The starting design is a 122-residue nanobody that sits against a mostly helical surface of its target, a bacterial DUF507 domain-containing protein.

Target sequence: MRLKDEQIARLAERLLEGLTAAGLITLKAERGKILDGIRRAVATDIKGEEELEKEAERLLEQTLRSMGSGAGIDRHRMLKMIKDKLAKDRGVVL

Starting binder: QVQLQESGGGLVQPGGSLRLSCAASGFTLDLIFESWVRQAPGEGREWVSDINGDTGSPYYADSVKGRFTIARDNVKNTLYLLMDSLKSDDTAVYYCARLDLDSGRRRLIAYWGQGTQVTVSS

Modelled complex:
Amino acid sequence: MRLKDEQIARLAERLLEGLTAAGLITLKAERGKILDGIRRAVATDIKGEEELEKEAERLLEQTLRSMGSGAGIDRHRMLKMIKDKLAKDRGVVL
Amino acid sequence: QVQLQESGGGLVQPGGSLRLSCAASGFTLDLIFESWVRQAPGEGREWVSDINGDTGSPYYADSVKGRFTIARDNVKNTLYLLMDSLKSDDTAVYYCARLDLDSGRRRLIAYWGQGTQVTVSS
Repeated sequence: MRLKDEQIARLAERLLEGLTAAGLITLKAERGKILDGIRRAVATDIKGEEELEKEAERLLEQTLRSMGSGAGIDRHRMLKMIKDKLAKDRGVVL
Repeated sequence: QVQLQESGGGLVQPGGSLRLSCAASGFTLDLIFESWVRQAPGEGREWVSDINGDTGSPYYADSVKGRFTIARDNVKNTLYLLMDSLKSDDTAVYYCARLDLDSGRRRLIAYWGQGTQVTVSS
């Protein structure tokens, strides 16, 4: 999934509001600087997920060539199983 | 080198039951999934069931749902297919297949067994 910068900014505002309301953080710095930090972290996570997706698609193509279409397993389920394994191996939550 | 060996096939009457086994031997990597695939005389291969290597979540083809159960014994490194209420249409050679991730070489490796014959004869 790819979000535009405006959508990322809105997500960062909702995350900050949620964390503050839950008592999980207390603002000790200028709100704008904290929002910029959250926005950058969200953008970094989106890029990481995109790279993992690309790797899973590459491995899926290899699977289709090596096992053949005769295995009959749904492509979307195979992709999900590969993605989940890669995420687990890398310590990433999807 | 991983080797897969199926067993447990045989001749059974309609309505009967069988348990197929697929023993894996040799070095193994990160298991993605295992599956059962069957091939009836004169036909192509038909997917029967698979099981997720991490979650153990099973999936079944509509033709066998409710009659077959896939299970994995991690200690014995063995995959099972419990077949109940067998019909003549289930007559086939049953193969197990396994897909592993070799994360060090960034590739997937597929293994196939040699097959075991199941014959349901009225």

All structures and binding effects described here come from computation, and none has been measured. Residues are numbered sequentially along each chain, without an antibody numbering scheme.

All three binding loops take part. In CDR1, Ile32 and Phe33 gather around the target's Met81. In CDR2, Asp50 forms a salt bridge with target Arg77, and Asp54 pairs with target Lys85 and Lys88. CDR3 lays Leu99, Leu101 and Leu108 against the helices, while framework Trp47 meets a target loop. Each variant edits the current lead, meaning the best binder so far.

If we introduce p.Asp54Ile, the prediction is tighter binding. The aspartate's salt bridges give way to an isoleucine resting against target Asp84, Lys85 and Lys88. Lysines have long hydrocarbon stems that can suit a nonpolar neighbor, and removing a negative charge near Asp84 may also help. Target Lys85 gains a salt bridge to binder Asp30 while losing a backbone hydrogen bond with binder Leu31. This variant becomes the current lead.

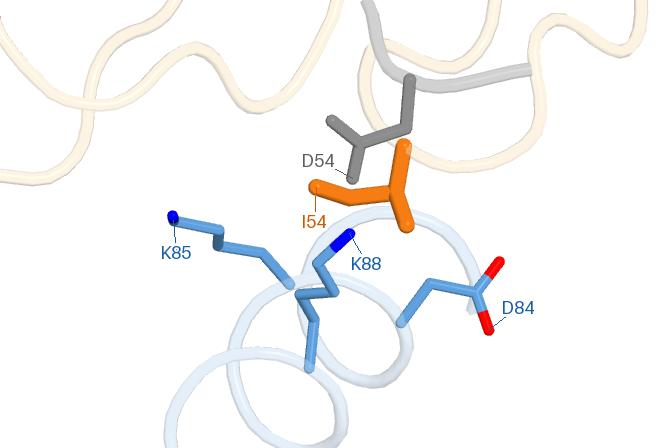
The p.Asp54Ile edit, with the old side chain in gray, the new one in orange, and target Asp84, Lys85 and Lys88 in blue. Only one of the repeated predictions is pictured each time, with dashes for its possible hydrogen bonds; only those that persist from model to model count as bonds in the text.

Modeling suggests that p.Ser35Thr with p.Leu101Pro greatly loosens binding relative to the current lead. Ser35 only grazes target Ile73, whereas Leu101 lies against target Leu59 and Lys85. The variant cannot be placed reliably, so its contacts are unknown. Proline may distort CDR3, but this pair alone cannot assign blame. Neither edit is kept.

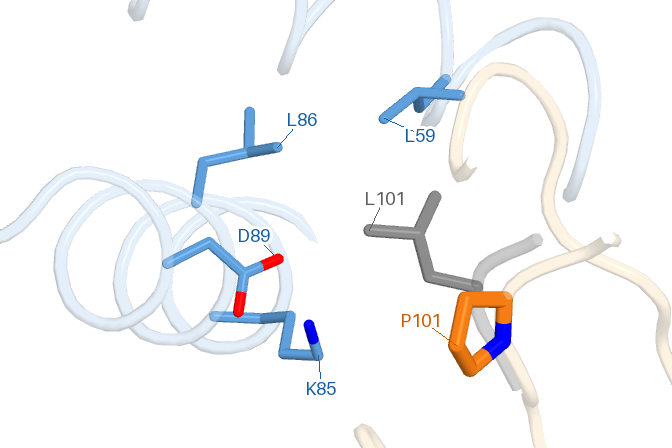
The p.Leu101Pro edit beside target Leu59, Lys85, Leu86 and Asp89.

Together, p.Thr55Lys and p.Leu101Tyr make the nanobody a better predicted binder. Thr55 scarcely reaches target Asp84, but lysine forms a salt bridge with it, despite the like charge of target Lys80 nearby. Tyr101 keeps the leucine's contacts and adds target Leu86. Either edit could supply the gain, and both join the current lead.

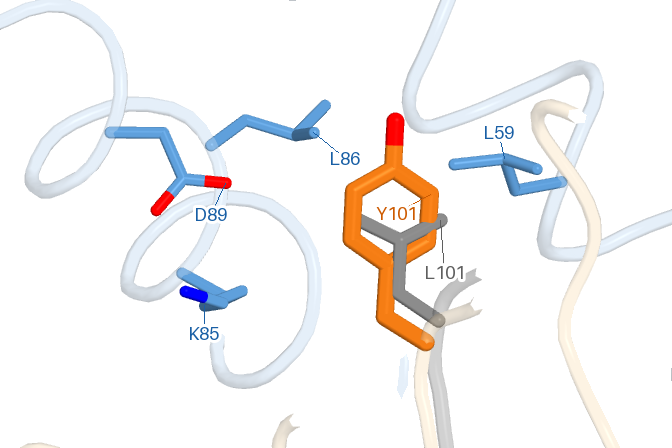
The p.Leu101Tyr edit beside target Leu59, Lys85, Leu86 and Asp89.

For p.Asn52Trp, computed affinity is sharply down. Asn52 nestles against target Met81 and hydrogen-bonds to target Asp84. With tryptophan, no trustworthy bound arrangement emerges, plausibly because the large ring does not fit. The current lead stands.

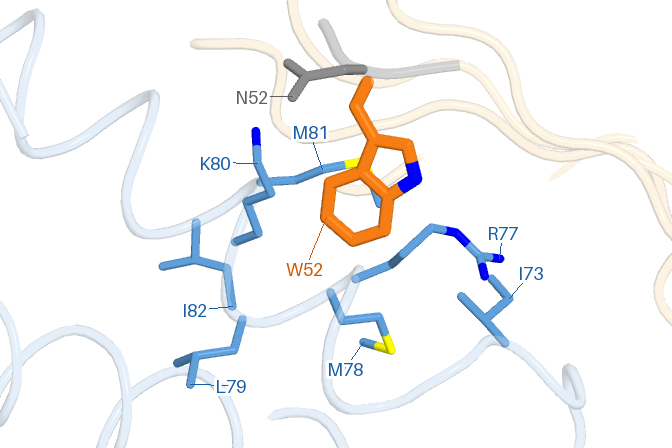
The p.Asn52Trp variant laid onto the earlier design's pose, with target Ile73, Arg77, Met78, Lys80 and Met81 among the residues drawn.

Here's what p.Asn52Gly and p.Tyr59Phe do to this binder: they lower predicted affinity a great deal. Glycine loses the hydrogen bond to target Asp84 and most of the contact with target Met81, while Phe59 meets target Arg77 as the tyrosine does. That points toward position 52, although the edits are not separated. Both are dropped.

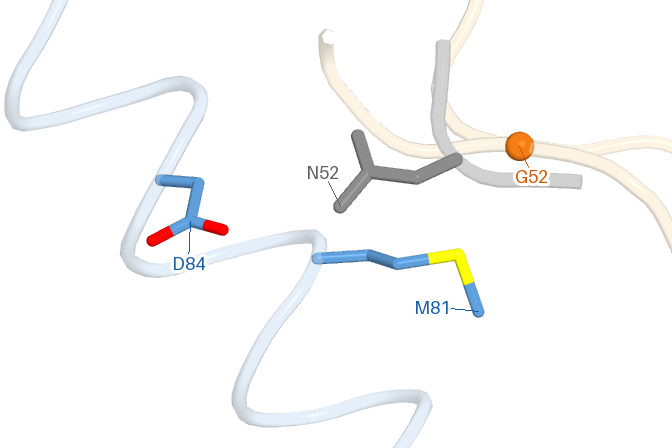
The p.Asn52Gly edit beside target Met81 and Asp84.

If we introduce p.Ile51Trp, we can expect roughly steady binding. Ile51 merely brushes target Met81, and tryptophan finds no lasting contact, so this side chain probably contributes little to the interface. The current lead keeps isoleucine.

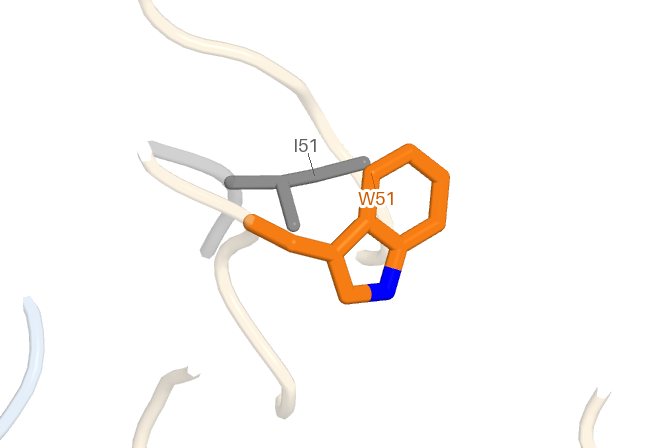
The p.Ile51Trp edit, with no target residue near enough to draw.

The modeled complex suggests that p.Tyr101Val loosens binding substantially. Tyrosine spans target Leu59, Lys85 and Leu86, while valine reaches only Lys85. A short side chain seems unable to cover this patch, so Tyr101 stays.

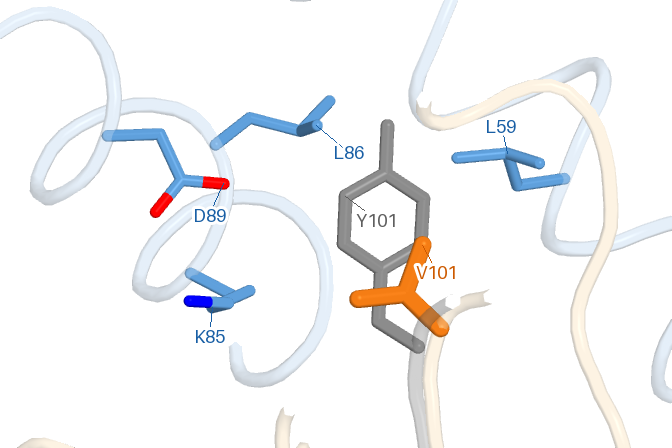
The p.Tyr101Val edit beside target Leu59, Lys85, Leu86 and Asp89.

Combining p.Asn52Asp and p.Lys55Thr makes for a worse predicted binder. Asp52 gains a salt bridge to target Lys80, but puts a negative charge beside target Asp84, where asparagine offers a hydrogen bond. Thr55 gives up the lysine's salt bridge to that same aspartate. Either change could hurt, and neither is kept.

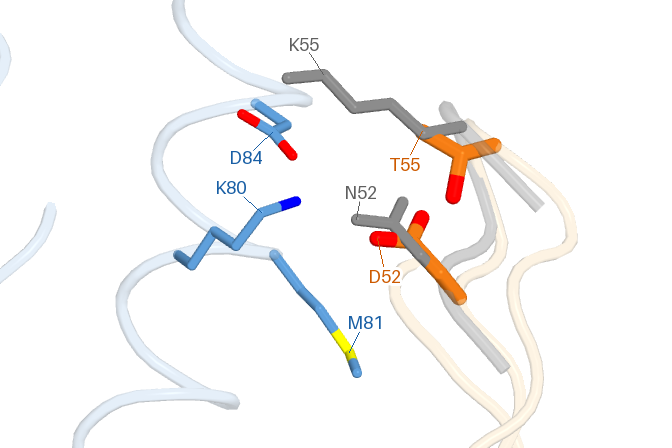
The p.Asn52Asp and p.Lys55Thr edits beside target Lys80, Met81 and Asp84.

For p.Phe33Tyr, computed affinity is far down. The ring still touches target Met78 and Met81 but loses Ile73, and binder Ile32, Trp47 and Ala110 also shed contacts. The added hydroxyl probably suits this greasy patch poorly. Phe33 stays.

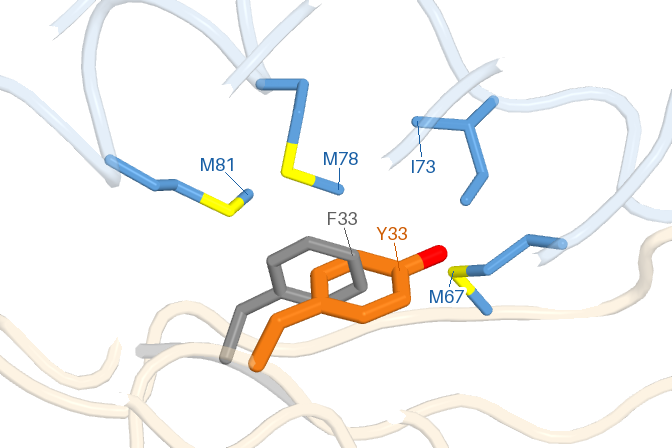
The p.Phe33Tyr edit beside target Met67, Ile73, Met78 and Met81.

Here's what p.Asn52Lys does: it lowers predicted affinity steeply. Lysine keeps the contact with target Met81 and trades the hydrogen bond to target Asp84 for a salt bridge, but binder Ile54 loses touch with target Asp84 and Lys85. The longer side chain may disturb its neighbors. Asn52 stays, and the variants here are consistent with a site that favors a compact, neutral hydrogen-bond donor.

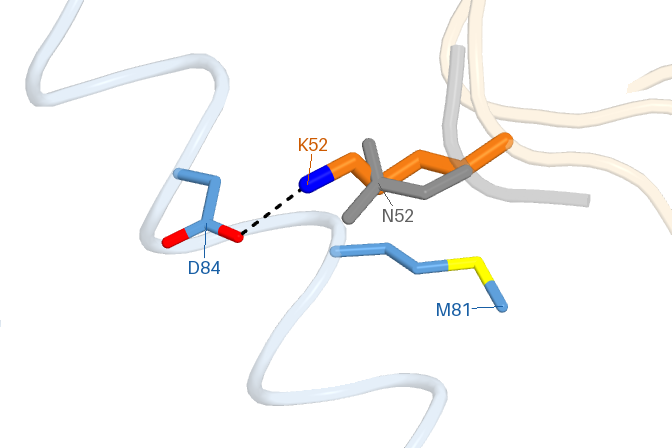
The p.Asn52Lys edit beside target Met81 and Asp84.

If we introduce p.Ser35Thr alone, modeled binding holds about steady. Threonine makes fuller contact with target Ile73, to no evident benefit, and is not adopted. Its harmlessness here suggests that proline caused the earlier pair's drop, though the lead has since changed.

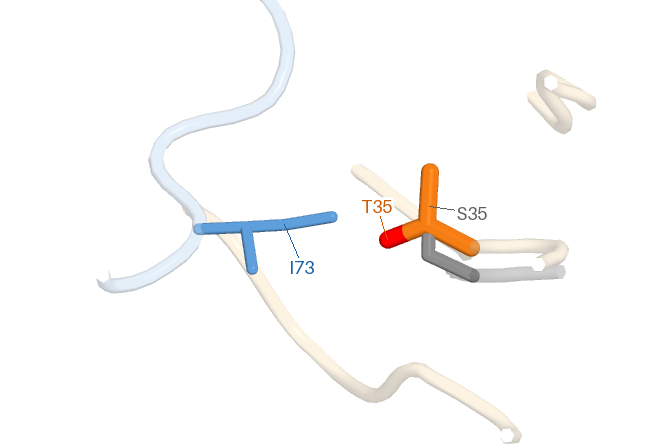
The p.Ser35Thr edit beside target Ile73.

The modeled complex suggests that p.Ile54Val leaves binding essentially unchanged. Valine touches the same target residues, Asp84, Lys85 and Lys88, so a smaller branched side chain appears sufficient. The current lead retains Ile54.

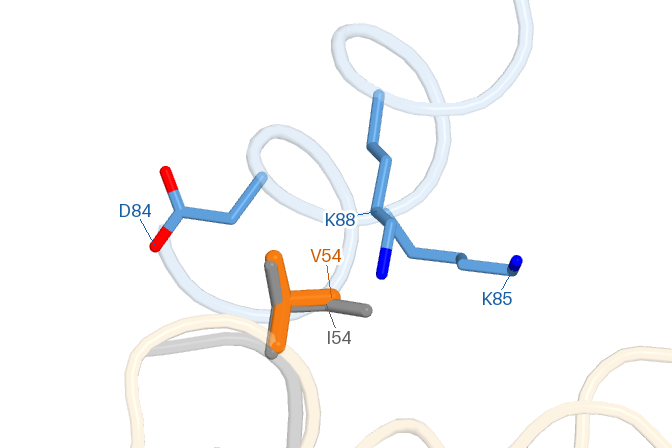
The p.Ile54Val edit beside target Asp84, Lys85 and Lys88.

The edit p.Leu108Thr makes the nanobody a better predicted binder. Threonine gives up the leucine's contact with target Ile82, but keeps target Leu59 and a backbone hydrogen bond to target Gln62. It also adds hydrogen bonds to target Gln62 and Thr63, which likely outweigh the lost nonpolar contact. This variant becomes the current lead.

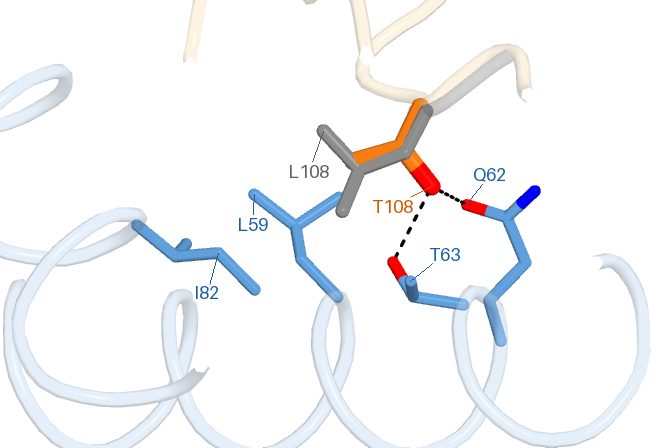
The p.Leu108Thr edit beside target Leu59, Gln62, Thr63 and Ile82.

For p.Leu99Val, computed affinity is about flat. Both side chains lean on target Thr63 and Met67. Elsewhere, binder Ala110 picks up target Ser66, while binder Thr108 loses a hydrogen bond to target Gln62, perhaps an even trade. Leu99 stays.

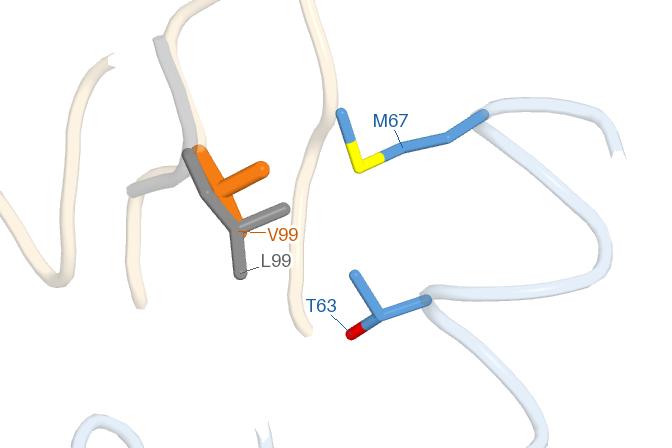
The p.Leu99Val edit beside target Thr63 and Met67.

Here's what p.Ile54Val and p.Ala110Leu do together: they keep predicted affinity about the same. Valine again preserves the isoleucine's contacts. Leu110 meets target Met67 as alanine does, while binder Phe33 loses that methionine, so the extra bulk may just exchange one contact for another. Neither edit is carried forward.

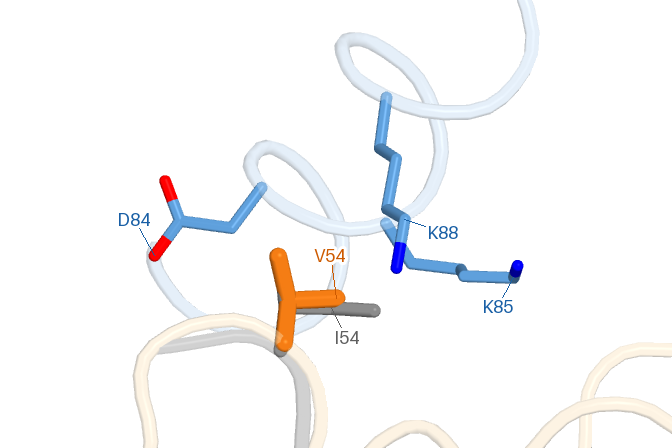
The p.Ile54Val edit of this pair beside target Asp84, Lys85 and Lys88.

If we introduce p.Ile32Val, the prediction is steady binding. Valine still reaches target Met81, Ile82 and Lys85, which may explain the tolerance. Binder Asp50 gains contact with target Ile73, and binder Thr108 loses a hydrogen bond to target Gln62. The current lead keeps Ile32.

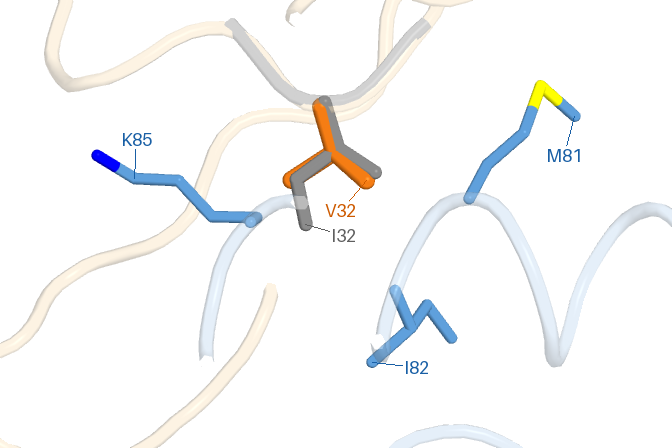
The p.Ile32Val edit beside target Met81, Ile82 and Lys85.

The best design overall carries p.Asp54Ile, p.Thr55Lys, p.Leu101Tyr and p.Leu108Thr. Its predicted binding is far better than the starting design's, and its interface is modeled with confidence.

Final binder: QVQLQESGGGLVQPGGSLRLSCAASGFTLDLIFESWVRQAPGEGREWVSDINGIKGSPYYADSVKGRFTIARDNVKNTLYLLMDSLKSDDTAVYYCARLDYDSGRRRTIAYWGQGTQVTVSS

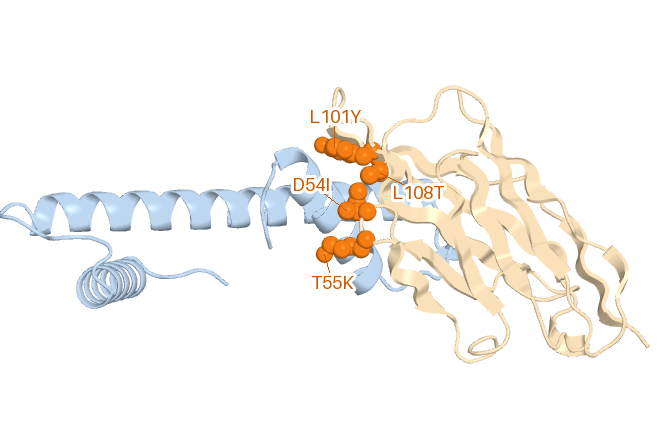
The whole final complex, with the target in pale blue, the binder in pale orange, and side chains that differ from the start as orange spheres.

Against this target, the predictions favor a binder with a nonpolar center: Phe33 against target Met67, Ile73, Met78 and Met81, and a large side chain such as Tyr101 across target Leu59, Lys85 and Leu86. Around target Asp84, they favor Asn52 on the binder, isoleucine or valine at 54, and possibly Lys55, whose effect is never isolated. Binder position 108 does better with threonine, which can hydrogen-bond to target Gln62 and Thr63. Salt bridges from binder Asp30, Asp50 and Arg106 also feature in the model, though no variant tests them.

Binder positions 32 and 99 accept valine, and extra bulk at 35, 51 or 110 brings no predicted gain. The predictions argue against adding a hydroxyl to the binder's Phe33, putting valine or probably proline at 101, and replacing Asn52 with something bulky, charged or very small, even when the replacement offers a new salt bridge.